Researcher: The target is an ester cyclase from Acidisoma cellulosilyticum, with this sequence: MTKTELSDLYRDYIACLNAQDWPRLGQFVHQQAVHNGRPFGLTGYRAMLEQDFRDIPDLHFTIQRLIVDPPMIASRLQFDCTPRASFLGLPVNGRRISFTENVFYECRDGKIADVWSVIDKPAIEAQL

The starting minibinder is: NEEALYNALSEIFSWISKEFGYGRPLTEEEIEEAAKKLDELIEKYGVTDKEQAKAAMLAYASR

Folding the sequences together gives this model.
């Protein structure tokens, strides 16, 4: 897969998440997907994302930085959203917050297979 | 099958987030409680891939 093809795949993946197009998720996410070293599988990955949108109804993924070096993707995602209750053990409780997530991905079989994610929790704490 | 697995995981993730808060790692005691709840959901939905259900729950509980 070329850099351009992988970059387009990633942007389409983010668009799929923002559209909450769960039937299409398997086009982008591997059946045996691993997240932060743990085996969610595609089914678990979908269920996790659906719960994310239930807890944060205005959740929206904005790409701030994208670096692609096949089979790897590195992305910084921006969020400006309103978690309903606690988030990351913090009492957000319906306040609108702004934060980033830095994510590394490794692709396998033309799909996202391994995901390593870190959310900027201190930035959220500073807003509460 | 996949539908049963999805239903059990969707419900256990919702239950965990409501009971213990969204987005934080669970304690060992909370994980034990969630595992008991998941066993109920496995029976309720007829989940056949029990190992995958438990692995996915642990993945969610540890994020």
């Amino acid at each position: 897969m070329t850099k351009t093809e992988l970059s387009d795949l990633y942007r389409d993946y983010i668009a799929c998440l923002n559209a909450q197009d769960w039937p299409r998720l398997g086009q982008f996410v591997h059946q045996q997907a691993v997240h932060n070293g743990r085996p969610f599988g595609l089914t678990g990955y979908r269920a996790m994302l659906e719960q994310d949108f239930r807890d944060i109804p205005d959740l929206h993924f904005t790409i701030q930085r994208l670096i692609v070096d096949p089979p790897m993707i590195a992305s910084r995602l921006q969020f400006d959203c309103t978690p309903r209750a606690s988030f990351l053990g913090l009492p957000v409780n319906g306040r609108r917050i702004s934060f980033t997530e830095n994510v590394f991905y490794e692709c396998r079989d033309g799909k996202i297979a391994d995901v390593w994610s870190v959310i900027d929790k201190p930035a959220i704490e500073a807003q509460l | 099958n996949e539908e049963a697995l999805y239903n059990a995981l969707s419900e256990i993730f919702s239950w965990i987030s409501k009971e213990f808060g969204y987005g934080r790692p669970l304690t060992e005691e909370e994980i034990e409680e969630a595992a008991k709840k998941l066993d109920e959901l496995i029976e309720k939905y007829g989940v056949t891939d029990k190992e995958q259900a438990k692995a996915a729950m642990l993945a969610y509980a540890s994020r």

All structures and outcomes here are computed, and none is measured.

What do the binder replacements Y6F, K18A and S62Q do together?

Modeller: They are predicted to impair binding severely, leaving no reliable placement. Binder Tyr6 rests against target Thr43, Arg46 and Glu50 and hydrogen-bonds to Glu50, which phenylalanine's side chain cannot do. Binder Ser62 hydrogen-bonds to target Arg38, while Lys18 has no steady contact. The losses cannot be separated.

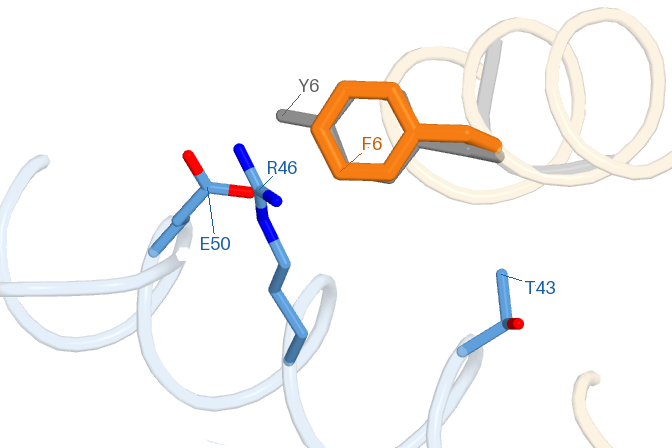
Y6F on the earlier pose beside target Thr43, Arg46 and Glu50, with the old side chain gray, the new one orange and target residues blue. Each close-up shows one of several predicted models, with close polar atoms joined by dashes; only those that persist from model to model count as bonds in the text.

Researcher: Back on the starting design, what about Y22K, Y60V and S62D?

Modeller: The predicted effect is strongly negative, and the position becomes uncertain. Binder Tyr22 hydrogen-bonds to target Asp52 and lies against Asp55, Ile56 and Phe87. Binder Tyr60 covers target Phe40 and Met48, which valine may be too short to reach. The new charges look complementary to the target's nearby aspartates and Arg38, but do not rescue the variant.

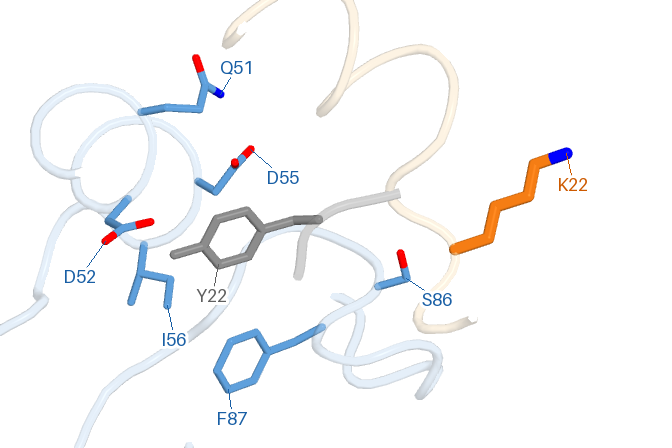
Y22K on the earlier pose, near target Asp52, Asp55, Ile56 and Phe87.

Researcher: And S10E with F13N?

Modeller: This pair is computed to be highly unfavorable, with no dependable complex. Binder Ser10 only grazes the target, but Phe13 sits among target Phe40, Gly44, Ala47, Met48 and Gln51. Small, polar asparagine probably covers that largely nonpolar patch poorly.

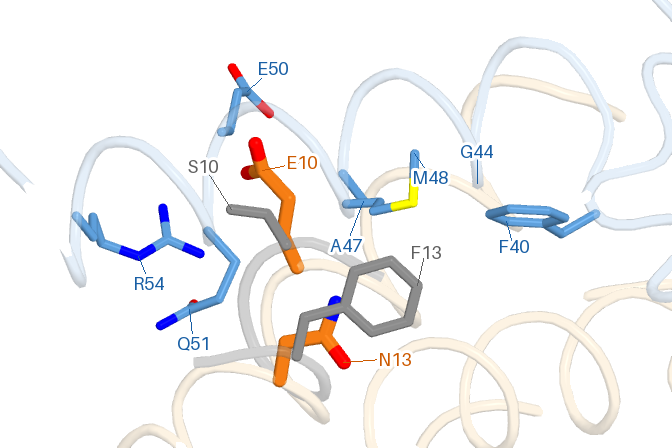
F13N and S10E with target Phe40, Ala47, Met48, Gln51 and Arg54.

Researcher: How does Y6F fare alongside K18D?

Modeller: It is predicted to be very damaging, again without a settled position. Binder Lys18 has no regular target partner, so suspicion falls on the hydroxyl that links binder Tyr6 to target Glu50. Aspartate could also destabilize the binder's first helix.

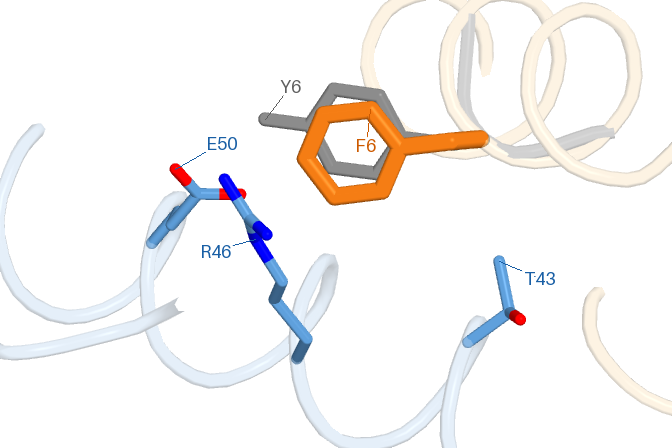
Y6F on the earlier pose, facing target Thr43, Arg46 and Glu50.

Researcher: What if Y6F comes with I12L and K36E?

Modeller: Predicted binding is greatly impaired. The binder adopts a different pose, with its Phe6 against a surface that includes target Arg65, Ile67, Arg76 and Phe104. Binder positions 12 and 36 make no steady contact before or after. The recurring pattern suggests that the bond to target Glu50 helps locate the binder, though Y6F never appears alone.

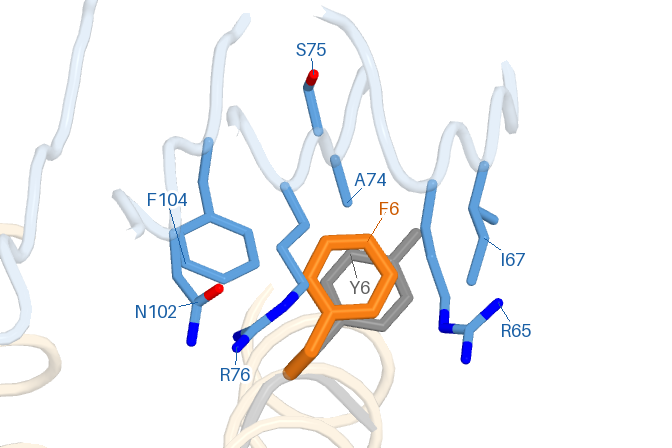
Y6F with the old binder laid onto the variant's pose, near target Arg65, Ile67, Arg76 and Phe104.

Researcher: What happens with F13M and L58N?

Modeller: The computed effect is sharply negative. Binder Met13 leaves the ring's former patch and touches target Phe104. Binder Asn58 loses leucine's faint contact with target Arg38, and binder Gln52 loses its hydrogen bonds to the backbone of target Pro39 and Phe40. Flexible methionine may anchor the helix less well than a flat ring.

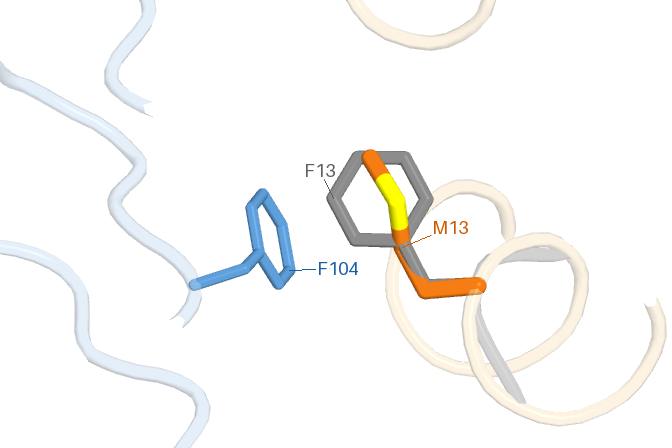
F13M with the old binder laid onto the variant's pose, beside target Phe104.

Researcher: How about A55L, A56W and L58W in the third helix?

Modeller: They are predicted to impair binding, despite turning faint contacts into fuller ones. Binder Leu55 meets target Pro39, and Trp58 meets target Arg38. Binder Trp56 lies against target Phe40, Thr43 and Gly44, hydrogen-bonding to the Phe40 backbone. However, binder Leu5 leaves target Thr43, and binder Tyr6 stops packing against target Arg46 and Glu50. The bulk may displace the first helix.

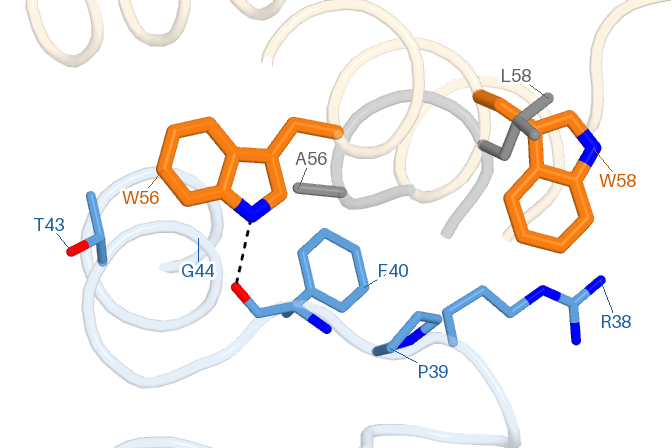
A56W and L58W with target Arg38, Pro39, Phe40, Thr43 and Gly44.

Researcher: What does L9A with A59L give?

Modeller: A large predicted loss of binding. Binder Leu9 rests on target Thr43, whereas alanine only brushes Ala47. Binder Leu59 keeps alanine's contacts with target Arg38 and Phe40 and adds His35 and Met48, but binder Phe13 loses target Phe40 and Gly44. Moving bulk between helices seems to unseat that ring.

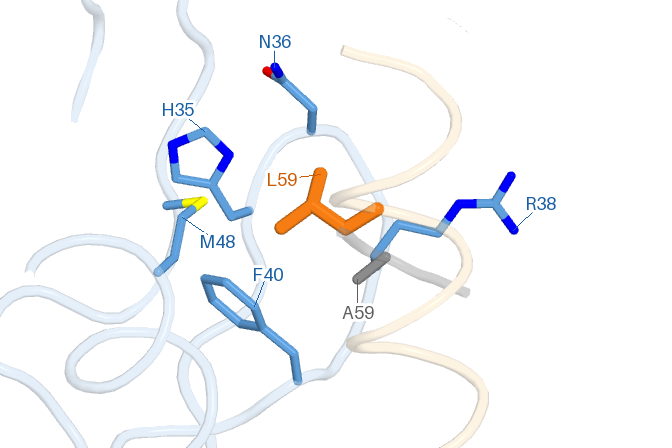
A59L among target His35, Arg38, Phe40 and Met48.

Researcher: And L9K with Y22N?

Modeller: These are computed to be very unfavorable, and no clear placement emerges. Lysine puts a charge where binder Leu9 meets target Thr43. Asparagine may be too short to bridge target Asp52 and Phe87 as binder Tyr22 does. Either could be responsible.

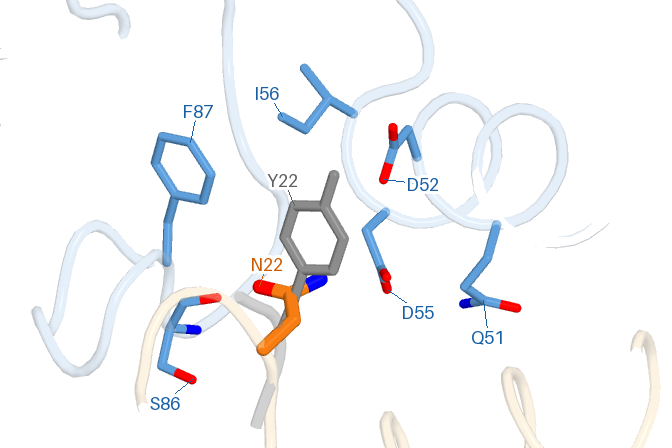
Y22N on the earlier pose, near target Asp52, Asp55, Ile56 and Phe87.

Researcher: What about L5F, L9E and S10A in the first helix?

Modeller: The predicted effect is heavily negative, with the pose unresolved. Binder Leu5 and Leu9 both lean on target Thr43, while Ser10 contributes little contact. A larger ring and a partly buried carboxylate may both fit poorly there.

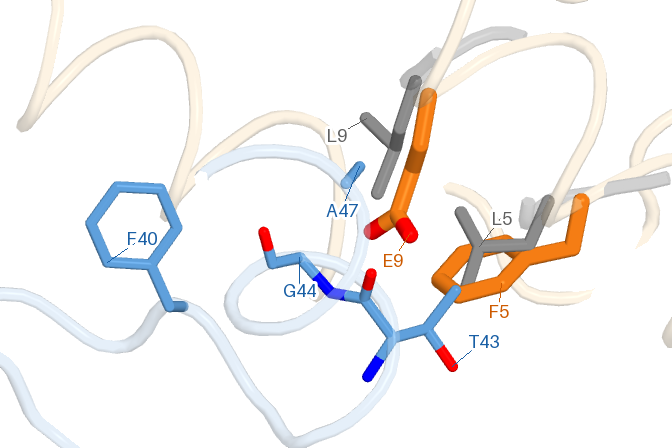
L9E and L5F on the earlier pose, with target Phe40, Thr43, Gly44 and Ala47.

Researcher: How do S17N, R24Q and A56Y fare?

Modeller: They are predicted to be highly damaging. Binder residue 17 trades contact with target Gln51 for a hydrogen bond to Asp55, and binder Gln24 keeps target Gly89 but loses Leu88. Binder Tyr56 settles against target Pro39 and Phe40, bonding to the latter's backbone, while binder Phe13 loses target Phe40 and Gly44. A large residue at 56 again seems to compete with the first helix.

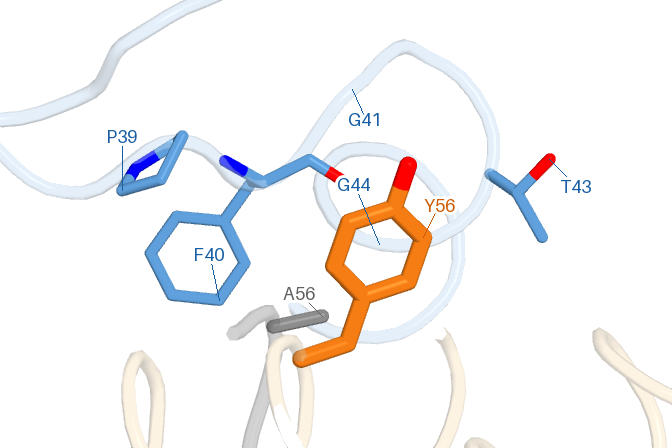
A56Y beside target Pro39, Phe40, Thr43 and Gly44.

Researcher: What is the effect of L5Q with F13L?

Modeller: Binding is predicted to be badly impaired, and no pose is trustworthy. Glutamine makes the binder's contact with target Thr43 more polar. Leucine keeps binder position 13 hydrophobic but lacks the ring's broad face, so shape may matter over target Phe40 and Met48.

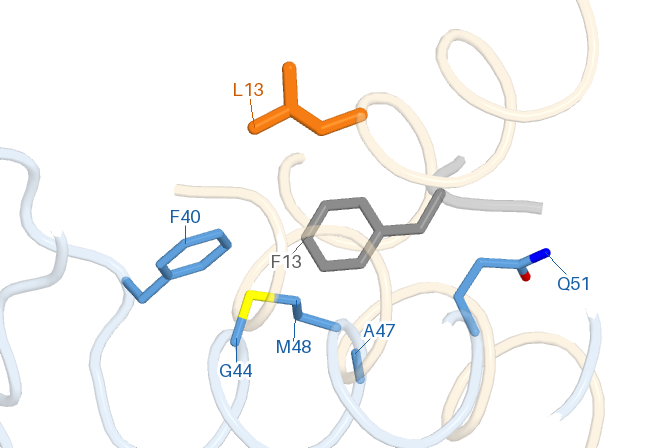
F13L on the earlier pose, among target Phe40, Gly44, Ala47, Met48 and Gln51.

Researcher: And L5F with A56K?

Modeller: The pair is computed to be strongly unfavorable, without a convincing placement. Binder Ala56 lies just off target Pro39, Phe40 and Gly44, where a long, charged lysine may lack room. The replacement of binder Leu5 against target Thr43 could also contribute.

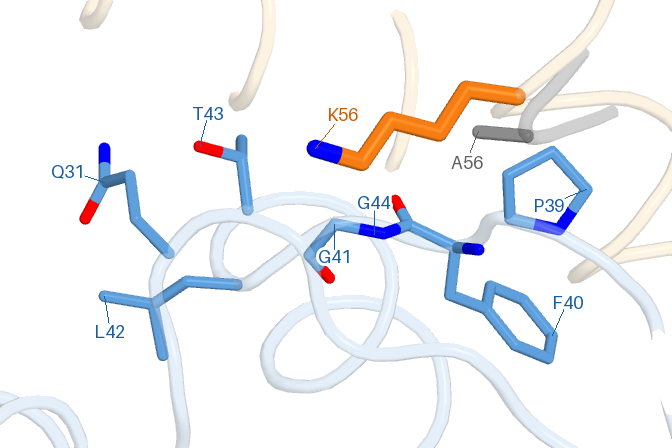
A56K on the earlier pose, near target Pro39, Phe40, Thr43 and Gly44.

Researcher: What do Y22Q and R24K in the loop do?

Modeller: They are predicted to improve binding, making this variant the best design so far. Binder Gln22 retains the hydrogen bond to target Asp52, the contacts with Asp55, Ile56 and Phe87, and the backbone bond to Leu88. It adds a backbone bond to target Ser86. Binder Lys24 keeps target Gly89 but gives up Leu88. Glutamine apparently has suitable reach and polarity, though either replacement could supply the gain.

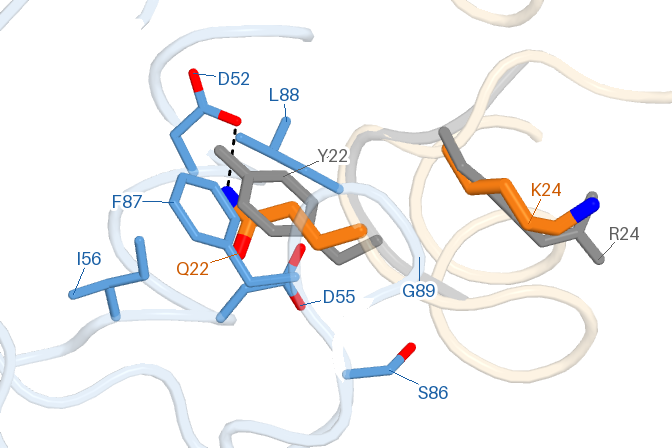
Y22Q and R24K with target Asp52, Asp55, Ser86, Phe87, Leu88 and Gly89.

Researcher: On that design, what about L5K, F13W and K24R?

Modeller: The predicted effect is severely negative, and the binder has no definite position. Arginine merely restores the starting residue near target Gly89. Likelier causes are a charge replacing binder Leu5 against target Thr43, or tryptophan overfilling the space binder Phe13 occupies. The design with Gln22 and Lys24 stays.

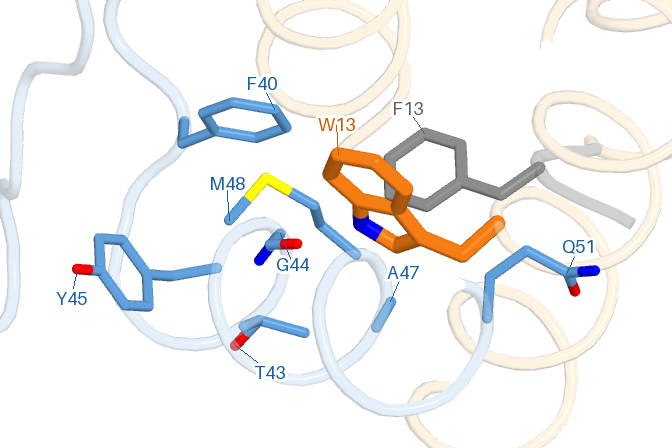
F13W on the earlier pose, with target Phe40, Gly44, Ala47, Met48 and Gln51.

Researcher: How does Q22Y with Q52E compare?

Modeller: It is predicted to be advantageous and becomes the best design so far. Binder Tyr22 regains its packing against target Asp52, keeps the hydrogen bond, and drops the backbone bond to Ser86. Binder Glu52 loses glutamine's bonds to the backbone of target Pro39 and Phe40, and binder Ser17 loses one to target Asp55. These contacts do not explain the gain.

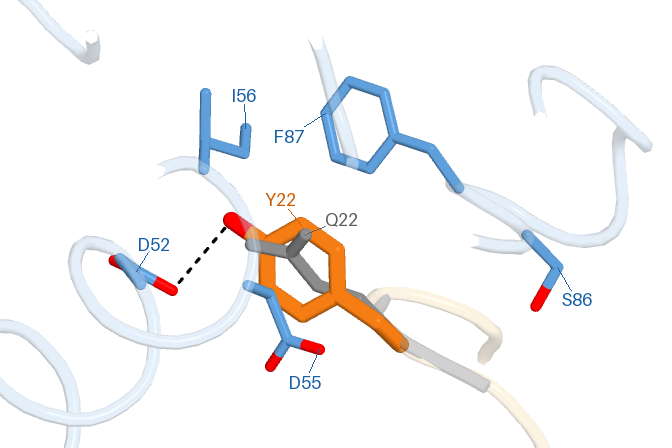
Q22Y beside target Asp52, Asp55, Ile56, Ser86 and Phe87.

Researcher: Building on that, what do S14D, T48E and S62Q do?

Modeller: They are computed to be favorable and carry forward. Binder Asp14 keeps serine's backbone hydrogen bond to target Gln51, adds side-chain bonding and packing there, and forms a salt bridge with target Arg54. Binder position 48 stays clear of the target, and Gln62 touches target Arg38 without serine's hydrogen bond. The charge pairing is a plausible contributor, but is not isolated.

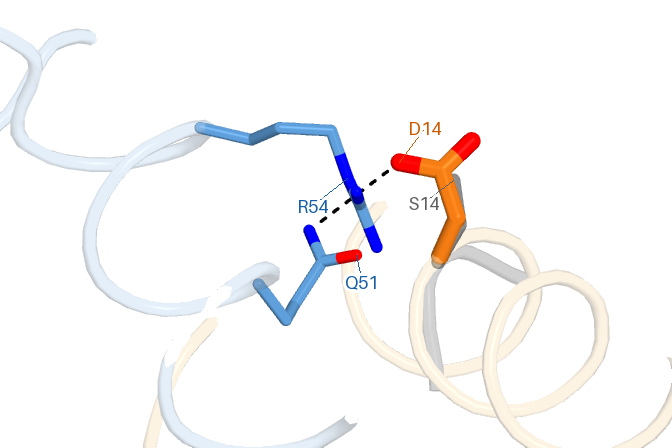
S14D with target Gln51 and Arg54.

Researcher: And then D14G with Q62F?

Modeller: The pair is predicted to be tolerated, with essentially no change, so the best design so far stays. Binder Gly14 loses the salt bridge and only skims target Gln51, while Phe62 still rests on target Arg38. Binder Glu2 gains a hydrogen bond to target Thr43, and binder Ser17 meets target Gln51. These may compensate, or the salt bridge may matter little.

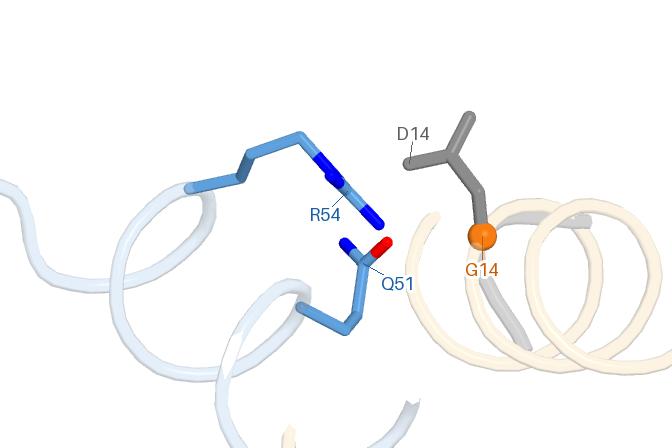
D14G next to target Gln51 and Arg54.

Researcher: Which design is best overall?

Modeller: The one carrying S14D, R24K, T48E, Q52E and S62Q. It is predicted to bind far better than the start, with a confidently modelled interface.

Its sequence is: NEEALYNALSEIFDWISKEFGYGKPLTEEEIEEAAKKLDELIEKYGVEDKEEAKAAMLAYAQR

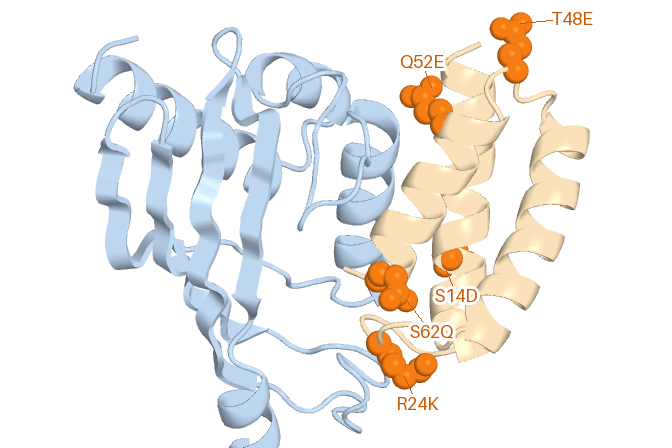
The final complex, with the target pale blue, the binder pale orange and side chains that differ from the start as orange spheres.

Researcher: What does this target want from a binder?

Modeller: The predictions favor a first helix with Phe13 on the patch around target Phe40 and Met48, Leu5 and Leu9 against target Thr43, and Tyr6 hydrogen-bonded to target Glu50. Every variant altering these binder residues is predicted to bind far worse, though each carries other replacements too.

In the binder's loop, they favor tyrosine or glutamine at 22, reaching target Asp52 and Phe87, with lysine at 24 beside target Gly89. At the binder's far end, the favored designs keep small alanines at 56 and 59 near target Phe40, Tyr60 over target Phe40 and Met48, and Arg63 paired with target Asp52. Binder positions 14 and 62 are more forgiving: aspartate at 14 complements target Arg54 but appears dispensable.

The predictions argue against charges at binder positions 5 and 9, a different shape at 13, and extra bulk at 56 or 59, where new contacts tend to come at the expense of the first helix.